User: A phenylalanine on a loop just past a strand is the landmark of this site on NADH-quinone oxidoreductase subunit F from Bacillota. How does a minibinder sit against it?

The target sequence, possibly a single domain: MIAIEVCVGSSCFLRGAEAVIRILQELVERHGVKAEVTLRGSFCMESCTQGVTIRIGPHLHRGVFPEQVPALFAREVLSELAGGGGEGGR

The starting binder: GPEEEKLRLIEELIRYAEFMIEMIKKQIEKYPEEYKEELEEMLKVAKELLKRLKELKKSGDAEEAIKQAKKFERKMKKKIERFFILN

Folding the sequences together gives this model.
Amino acid sequence: MIAIEVCVGSSCFLRGAEAVIRILQELVERHGVKAEVTLRGSFCMESCTQGVTIRIGPHLHRGVFPEQVPALFAREVLSELAGGGGEGGR
Amino acid sequence: GPEEEKLRLIEELIRYAEFMIEMIKKQIEKYPEEYKEELEEMLKVAKELLKRLKELKKSGDAEEAIKQAKKFERKMKKKIERFFILN
């Protein structure tokens, strides 16, 4: 289970958090990983001047723009899920 | 100008409140038996923000609109962190 948290504070919303969320929802659906990924809203109290703050598992990513989300998802989510798929003694 | 920019900001905050309402309603619909009372309280507070922002749009008071959005965030912080699921 991987937790993704997106800042849904008014400041991050004004910087594009809705678009980031919609892309993440589509990626989770498209890759069929709803059972492995929880997408949550949070209120980031840190001041950011650009982009959206996202946390994926233990890693915090600041300054994320919507167009960067697919690559970030592949690197932080899909790669991690694939690496953990060797269960069953193979 | 500055007046037009202030109105755009308030309209963006109205969309923010509408987004929060939409997400809370979807969570209530998806999980109708879990956390229902907490989610309905969150929905009530989000609807109050929307109403207030629409009033502030009439006067163009963007500074107060920002204050109301931040007040909403402080009220909702613990509930959002515990109950706000987006998928």

Expert: That residue is the target's Phe43, and the binder's third helix lies against it. The first helix covers the target's Phe13 and Leu14, while the binder's tail follows the target strand from Val37 to Gly41. All structures and binding effects here are predictions and may be mistaken. Each variant is compared with its parent, the best design so far.

User: Is the glutamate 12 to valine variant likely to gain or lose affinity?

Expert: Likely neither. Valine rests against the target's Leu14 just as glutamate does, so this first-helix contact apparently needs no charge.

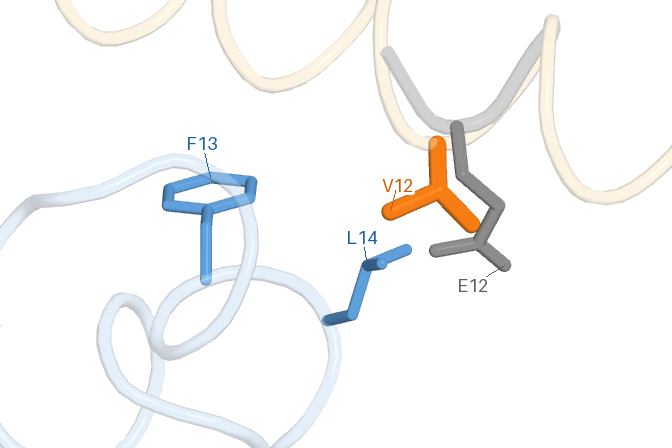
Glutamate 12 to valine near the target's Phe13 and Leu14, with old side chains gray, new ones orange and target residues blue. These views use one predicted model apiece and draw its polar contacts as dashes; some don't hold up in repeat predictions, and the text doesn't count them.

User: What's the binding outcome of phenylalanine 19 to alanine with leucine 86 to glutamine?

Expert: A large predicted reduction. In the parent, Phe19 covers the target's Phe13, Glu18 and Ile21, and Leu86 in the tail lies against Ile21 and the strand. The variant cannot be placed reliably. Losing two hydrophobic anchors is a plausible cause, though their shares are unknown.

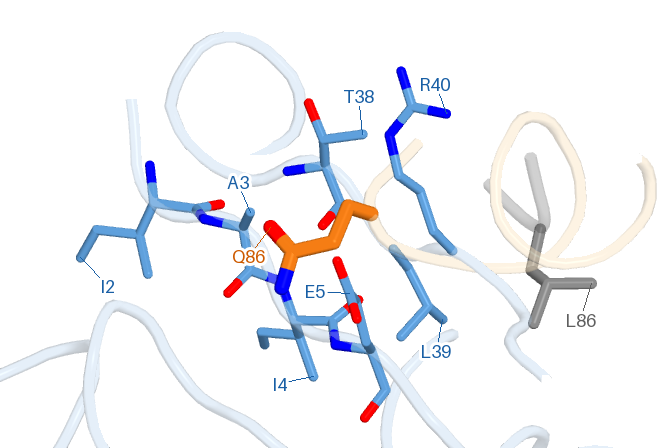
Leucine 86 to glutamine, overlaid on the parent's pose, near the target's Thr38, Leu39 and Arg40.

User: What do tyrosine 16 to isoleucine and phenylalanine 19 to tyrosine do to binding?

Expert: They are predicted to weaken it, leaving the pose uncertain. The parent's Tyr16 lies over the target's Gly9, Ser10 and Phe13 and hydrogen-bonds to the Val8 backbone. Isoleucine lacks both ring and hydroxyl, while Tyr19 adds a hydroxyl to a largely nonpolar contact. Either could be responsible.

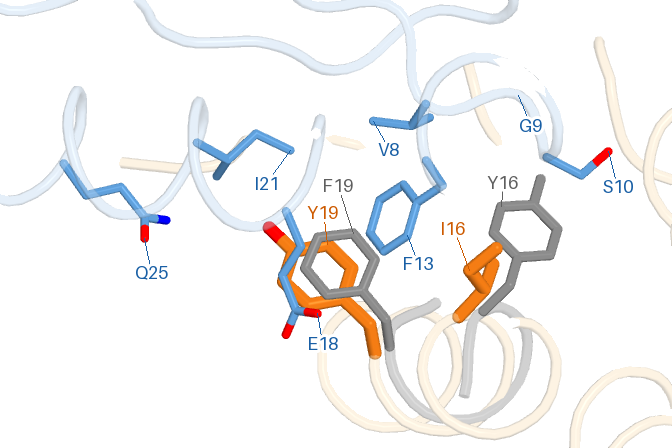
Tyrosine 16 to isoleucine and phenylalanine 19 to tyrosine, with the target's Val8, Phe13 and Ile21.

User: Do lysine 77 to arginine and glutamate 81 to arginine leave binding intact?

Expert: Yes, essentially untouched in the prediction. Both original third-helix residues only graze the target. Arg77 settles against its Phe43, and Arg81 merely brushes its Arg40, which may explain why the charge reversal is tolerated.

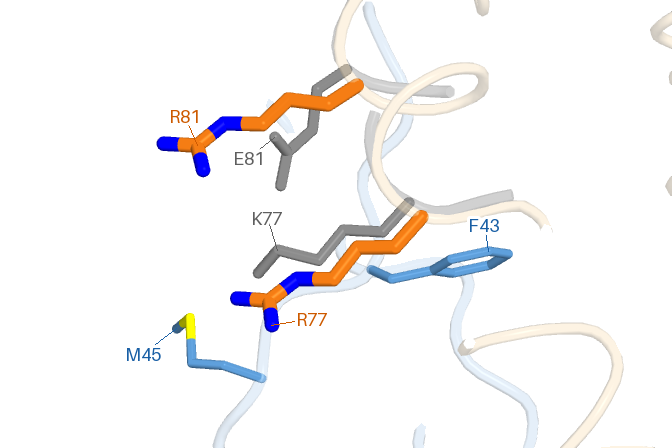
Lysine 77 to arginine and glutamate 81 to arginine, with the target's Phe43 and Met45.

User: Does the glutamate 73 to tryptophan variant bind more tightly than the parent?

Expert: No, less tightly by prediction, and without a dependable pose. Glu73, in the third helix, fits against the target's Gly9, Ser10 and Phe43, hydrogen-bonding to both the backbone and side chain of Ser10. Tryptophan probably cannot replace those bonds.

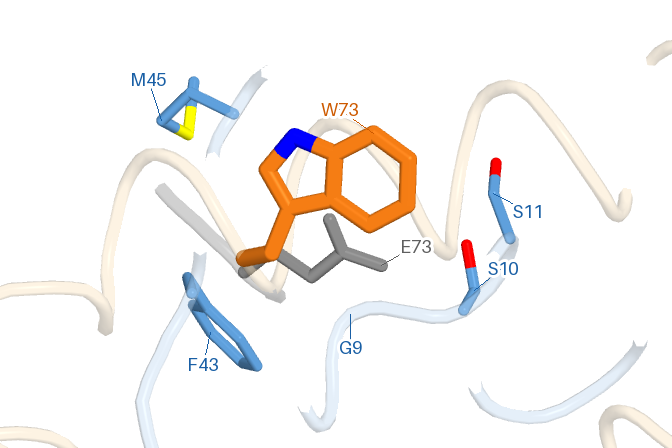
Glutamate 73 to tryptophan beside the target's Gly9, Ser10 and Phe43.

User: Is isoleucine 85 to tyrosine likely to gain or lose affinity?

Expert: Affinity probably holds. This tail isoleucine skims the target's Leu39 and Arg40, whereas tyrosine lies against Thr38 and Arg40. The extra contact brings no evident benefit.

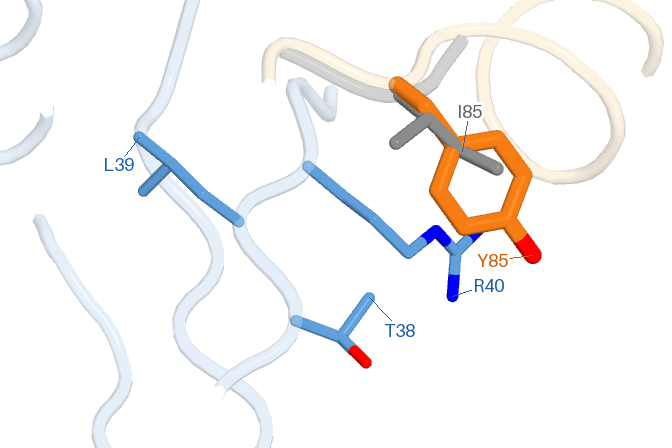
Isoleucine 85 to tyrosine beside the target's Thr38, Leu39 and Arg40.

User: What's the outcome of leucine 13 to aspartate with alanine 69 to valine?

Expert: No meaningful shift is predicted. Leu13, in the first helix, grazes the target's Ser10 and Leu14, and aspartate makes no lasting contact. Position 69, in the third helix, brushes Ser10 either way. The binder's Lys70 loses its hydrogen bond to the target's Ser11, and Phe19 leaves Ile21, suggesting both contacts are dispensable.

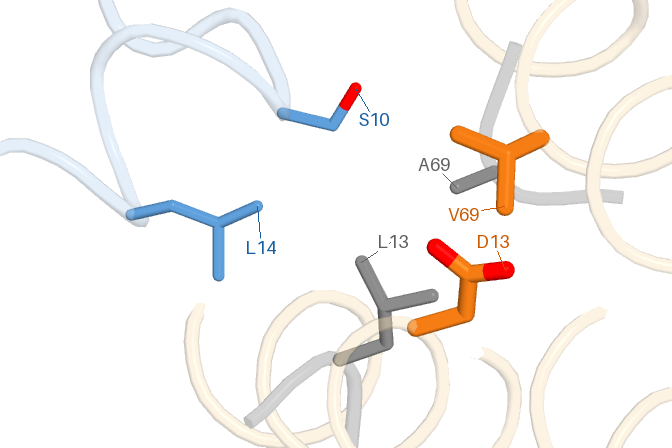
Leucine 13 to aspartate and alanine 69 to valine, with the target's Ser10 and Leu14.

User: What does arginine 15 to proline do to binding?

Expert: Nothing notable in the model, although proline often disrupts helices. It rests on the target's Phe13, which arginine only skims. The binder's Phe19 shifts from the target's Ile21 to Val8, and Tyr16 loses its hydrogen bond, so gains and losses may cancel.

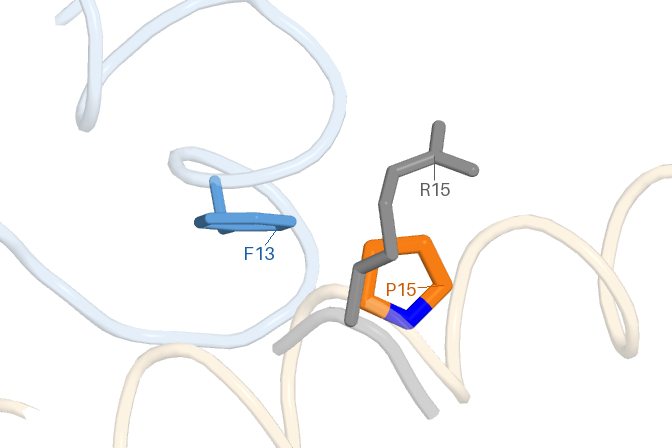
Arginine 15 to proline beside the target's Phe13.

User: Does isoleucine 80 to valine leave binding intact?

Expert: Yes, and it greatly improves predicted binding, so this variant becomes the parent. Both residues sit against the target's Ser42 and Phe43. Valine is one carbon smaller and may let the third helix seat more comfortably, but the contacts do not explain the gain. It comes despite the binder's Tyr16 losing its hydrogen bond and Phe19 leaving the target's Ile21.

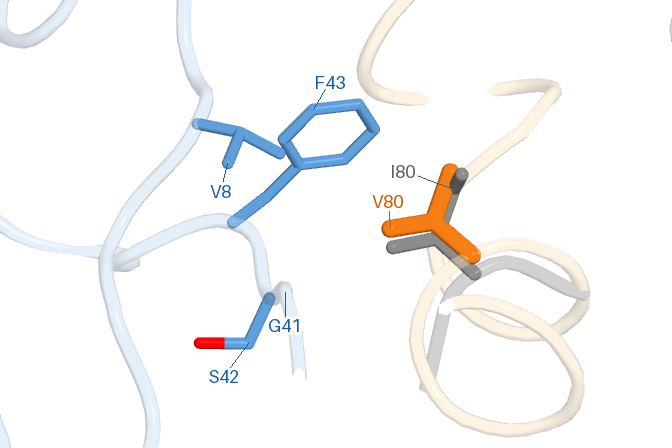
Isoleucine 80 to valine beside the target's Ser42 and Phe43.

User: Does glutamate 73 to leucine bind more tightly than this parent?

Expert: No, far less tightly in the prediction, with no trustworthy pose. Leucine is close to glutamate in size but cannot hydrogen-bond to the target's Ser10 through its side chain. Together with the tryptophan result, this suggests that polar bonding matters here.

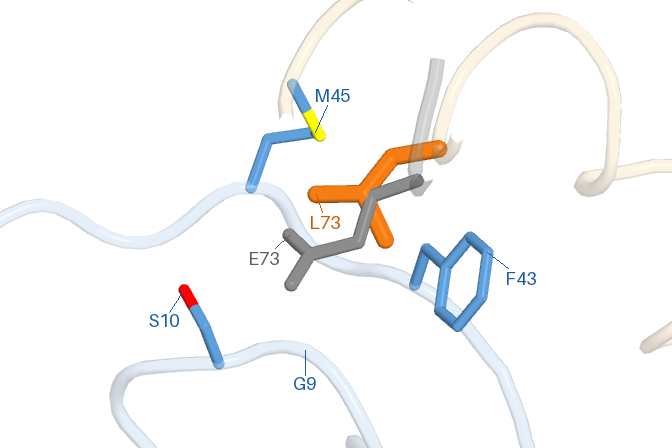
Glutamate 73 to leucine beside the target's Gly9, Ser10 and Phe43.

User: Is lysine 77 to tyrosine with leucine 86 to phenylalanine likely to gain or lose affinity?

Expert: Likely to lose it. Tyr77 keeps lysine's contact with the target's Phe43. Phe86 retains leucine's backbone bonds and spreads onto the target's Val8 and Gly41, while the binder's Phe84 stops packing against both. The larger residue may crowd its neighbor, though neither mutation is tested alone.

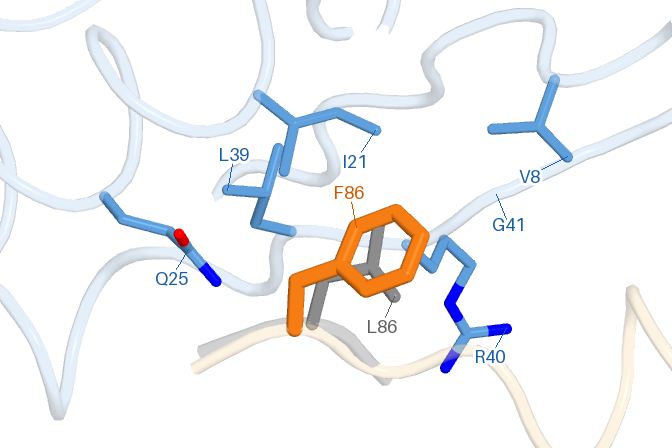
Leucine 86 to phenylalanine among the target's Val8, Ile21, Leu39 and Gly41.

User: What's the outcome of leucine 86 to isoleucine with asparagine 87 to histidine?

Expert: A large predicted reduction. Ile86 keeps the backbone bond to the target's Leu39 but loses the one to Gln25. Asn87 hydrogen-bonds to the backbone of the target's Val37 and Leu39, whereas histidine only grazes Gln25. The binder's Phe84 also leaves the target's Val8. The two mutations together seem to loosen the tail.

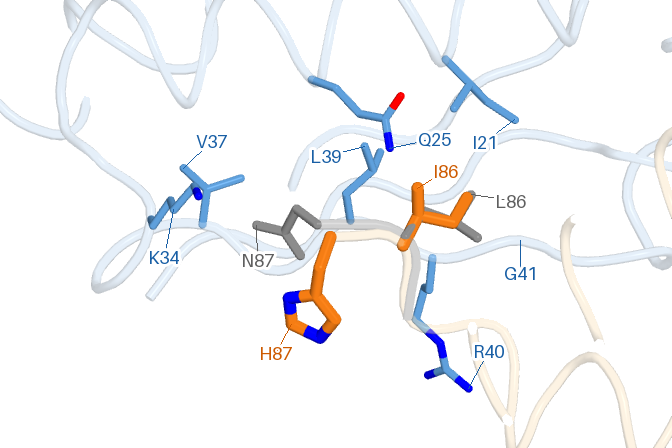
Leucine 86 to isoleucine and asparagine 87 to histidine, with the target's Gln25, Val37 and Leu39.

User: What do glutamate 22 to arginine and valine 45 to aspartate do to binding?

Expert: Predicted binding holds steady. Neither original residue has a lasting target contact, nor does Asp45 in the second helix. The binder's new Arg22, in the first helix, forms a salt bridge with the target's Glu18, but water may compete too well for it to add much.

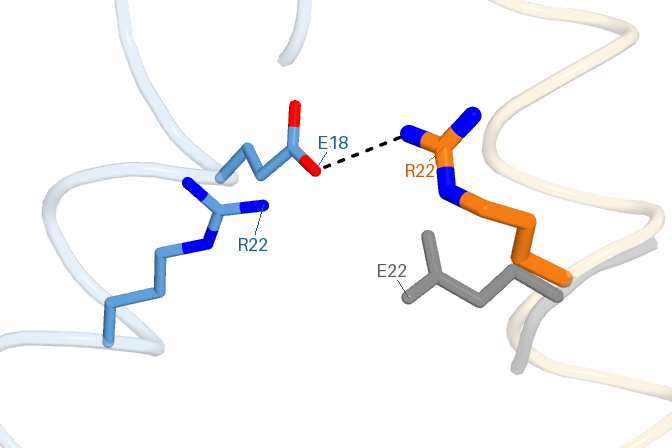
The binder's glutamate 22 to arginine mutation, with the target's Glu18 and Arg22.

User: Do glutamate 12 to tyrosine and phenylalanine 84 to tryptophan leave binding intact?

Expert: No, they are predicted to impair it severely. Tyr12 still contacts the target's Leu14. In the tail, Trp84 keeps the backbone bond to the target's Gly41 but loses phenylalanine's contact with Val8, and the binder's Val80 leaves the target's Ser42. Tryptophan may fit poorly, although Tyr12 could contribute.

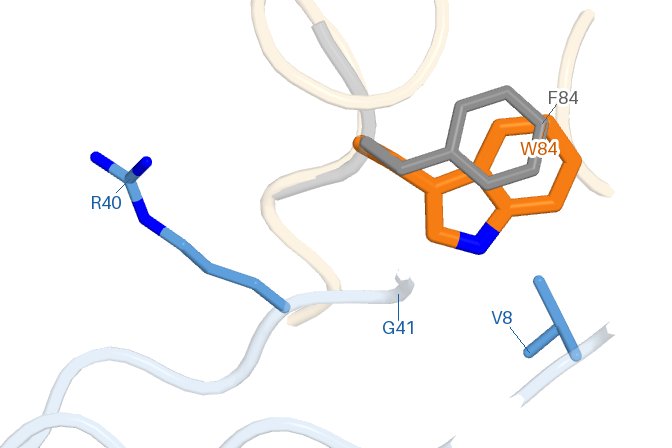
Phenylalanine 84 to tryptophan beside the target's Val8, Arg40 and Gly41.

User: Does glutamate 12 to valine with phenylalanine 84 to serine bind more tightly than the parent?

Expert: No, it is expected to bind less tightly. Val12 touches the target's Phe13 and Leu14. Ser84 adds a hydrogen bond to the target's Gly41 backbone but gives up Val8. Since Val12 alone is neutral in the starting binder, the missing ring is the likelier cause.

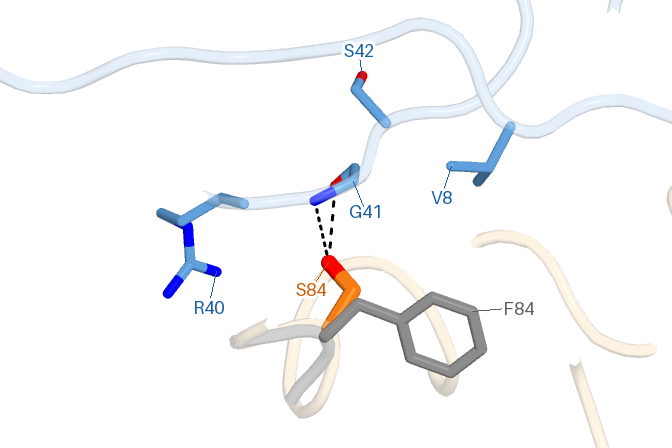
Phenylalanine 84 to serine beside the target's Val8, Gly41 and Ser42.

User: Is leucine 13 to glutamate with phenylalanine 72 to serine likely to gain or lose affinity?

Expert: Likely to lose a great deal. Position 13 skims the target's Ser10 either way, and serine drops only Phe72's faint contact with the target's Phe43. The binder's Val80 leaves the target's Ser42, while Tyr16 regains its hydrogen bond. These small changes hardly explain the loss. Phe72, in the third helix, may support the binder's own fold.

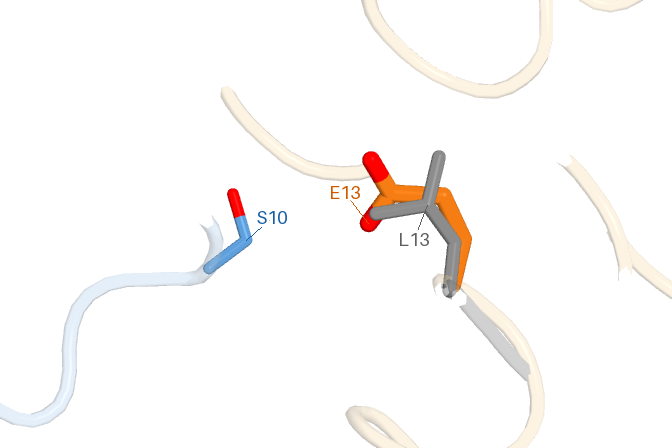
Leucine 13 to glutamate beside the target's Ser10.

User: What's the outcome of glutamate 12 to glycine with isoleucine 85 to valine?

Expert: A predicted improvement, and both mutations join Val80 in the new parent. Gly12 only grazes the target's Phe13 and Leu14, giving up glutamate's firmer contact with Leu14. Val85, like isoleucine, just brushes the strand. The contacts do not account for the gain, and neither mutation can be credited alone.

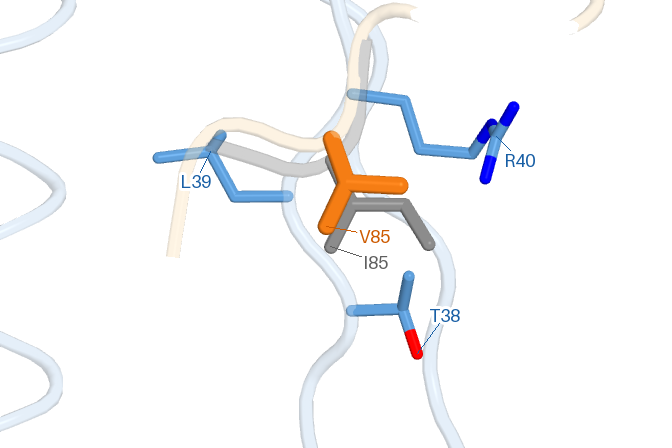
Isoleucine 85 to valine beside the target's Thr38, Leu39 and Arg40.

User: What do tyrosine 16 to glutamine and glutamate 81 to tyrosine do to binding?

Expert: They weaken it in the prediction. Gln16 hydrogen-bonds to the target's Val8 backbone and still touches Ser10 and Phe13, but loses Gly9. Position 81 keeps its backbone bond to the target's Arg40. Ring coverage at 16 may matter more than a hydrogen bond, consistent with the isoleucine variant, though both carry a second mutation.

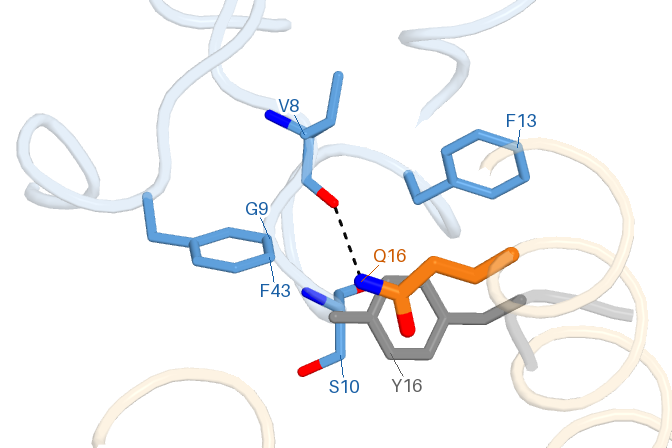
Tyrosine 16 to glutamine among the target's Val8, Gly9, Ser10 and Phe13.

User: Do methionine 20 to glutamine and valine 85 to tyrosine leave binding intact?

Expert: No, they are expected to impair it. Gln20, in the first helix, keeps methionine's contact with the target's Phe43 and bonds to the Val8 backbone. Tyr85 reaches the target's Thr38 and Arg40, while the binder's Phe84 leaves Val8. Tyr85 is neutral in the starting binder, hinting that polarity at 20 is costly, but undoing Val85 could also matter.

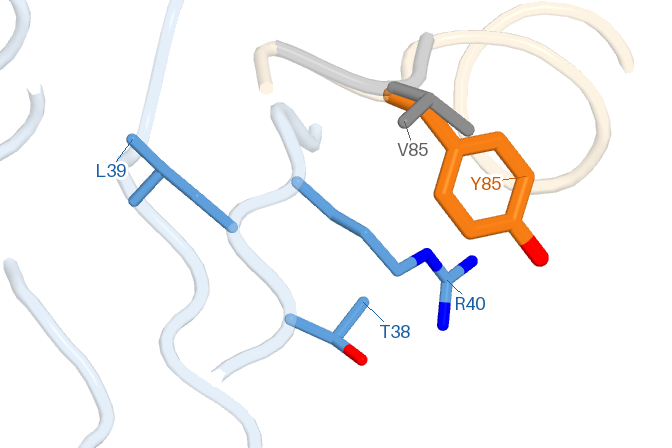
Valine 85 to tyrosine beside the target's Thr38, Leu39 and Arg40.

User: Which design is best overall?

Expert: The one combining isoleucine 80 to valine, glutamate 12 to glycine and isoleucine 85 to valine. It has a confidently modelled interface and is predicted to bind far better than the starting binder.

Its sequence: GPEEEKLRLIEGLIRYAEFMIEMIKKQIEKYPEEYKEELEEMLKVAKELLKRLKELKKSGDAEEAIKQAKKFERKMKKKVERFFVLN

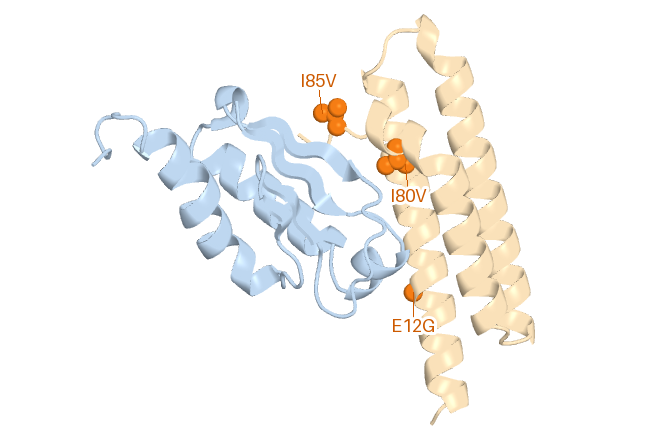
The final complex, with the target pale blue, the binder pale orange and side chains that differ from the start as orange spheres.

User: What does this target want from a binder?

Expert: The predictions favor a compact hydrophobic valine at binder position 80, against the target's Ser42 and Phe43, and a hydrogen-bonding glutamate at 73, facing Ser10. These preferences rest on single mutations.

Paired mutations suggest the rest. The binder's Tyr16 and Phe19 provide rings against the target's Phe13, with nonpolar Met20 against Phe43. In the tail, the predictions favor Phe84 on the target's Val8 and Gly41, Leu86 on Ile21 and Leu39, and Asn87 bonding to the strand's backbone. Small residues at binder positions 12 and 85 do well together, and Phe72 seems worth keeping despite its faint contact.

They disfavor hydrophobic replacements at 73, larger rings at 84 or 86, and trading nonpolar packing for an extra hydrogen bond at 16, 20 or 84.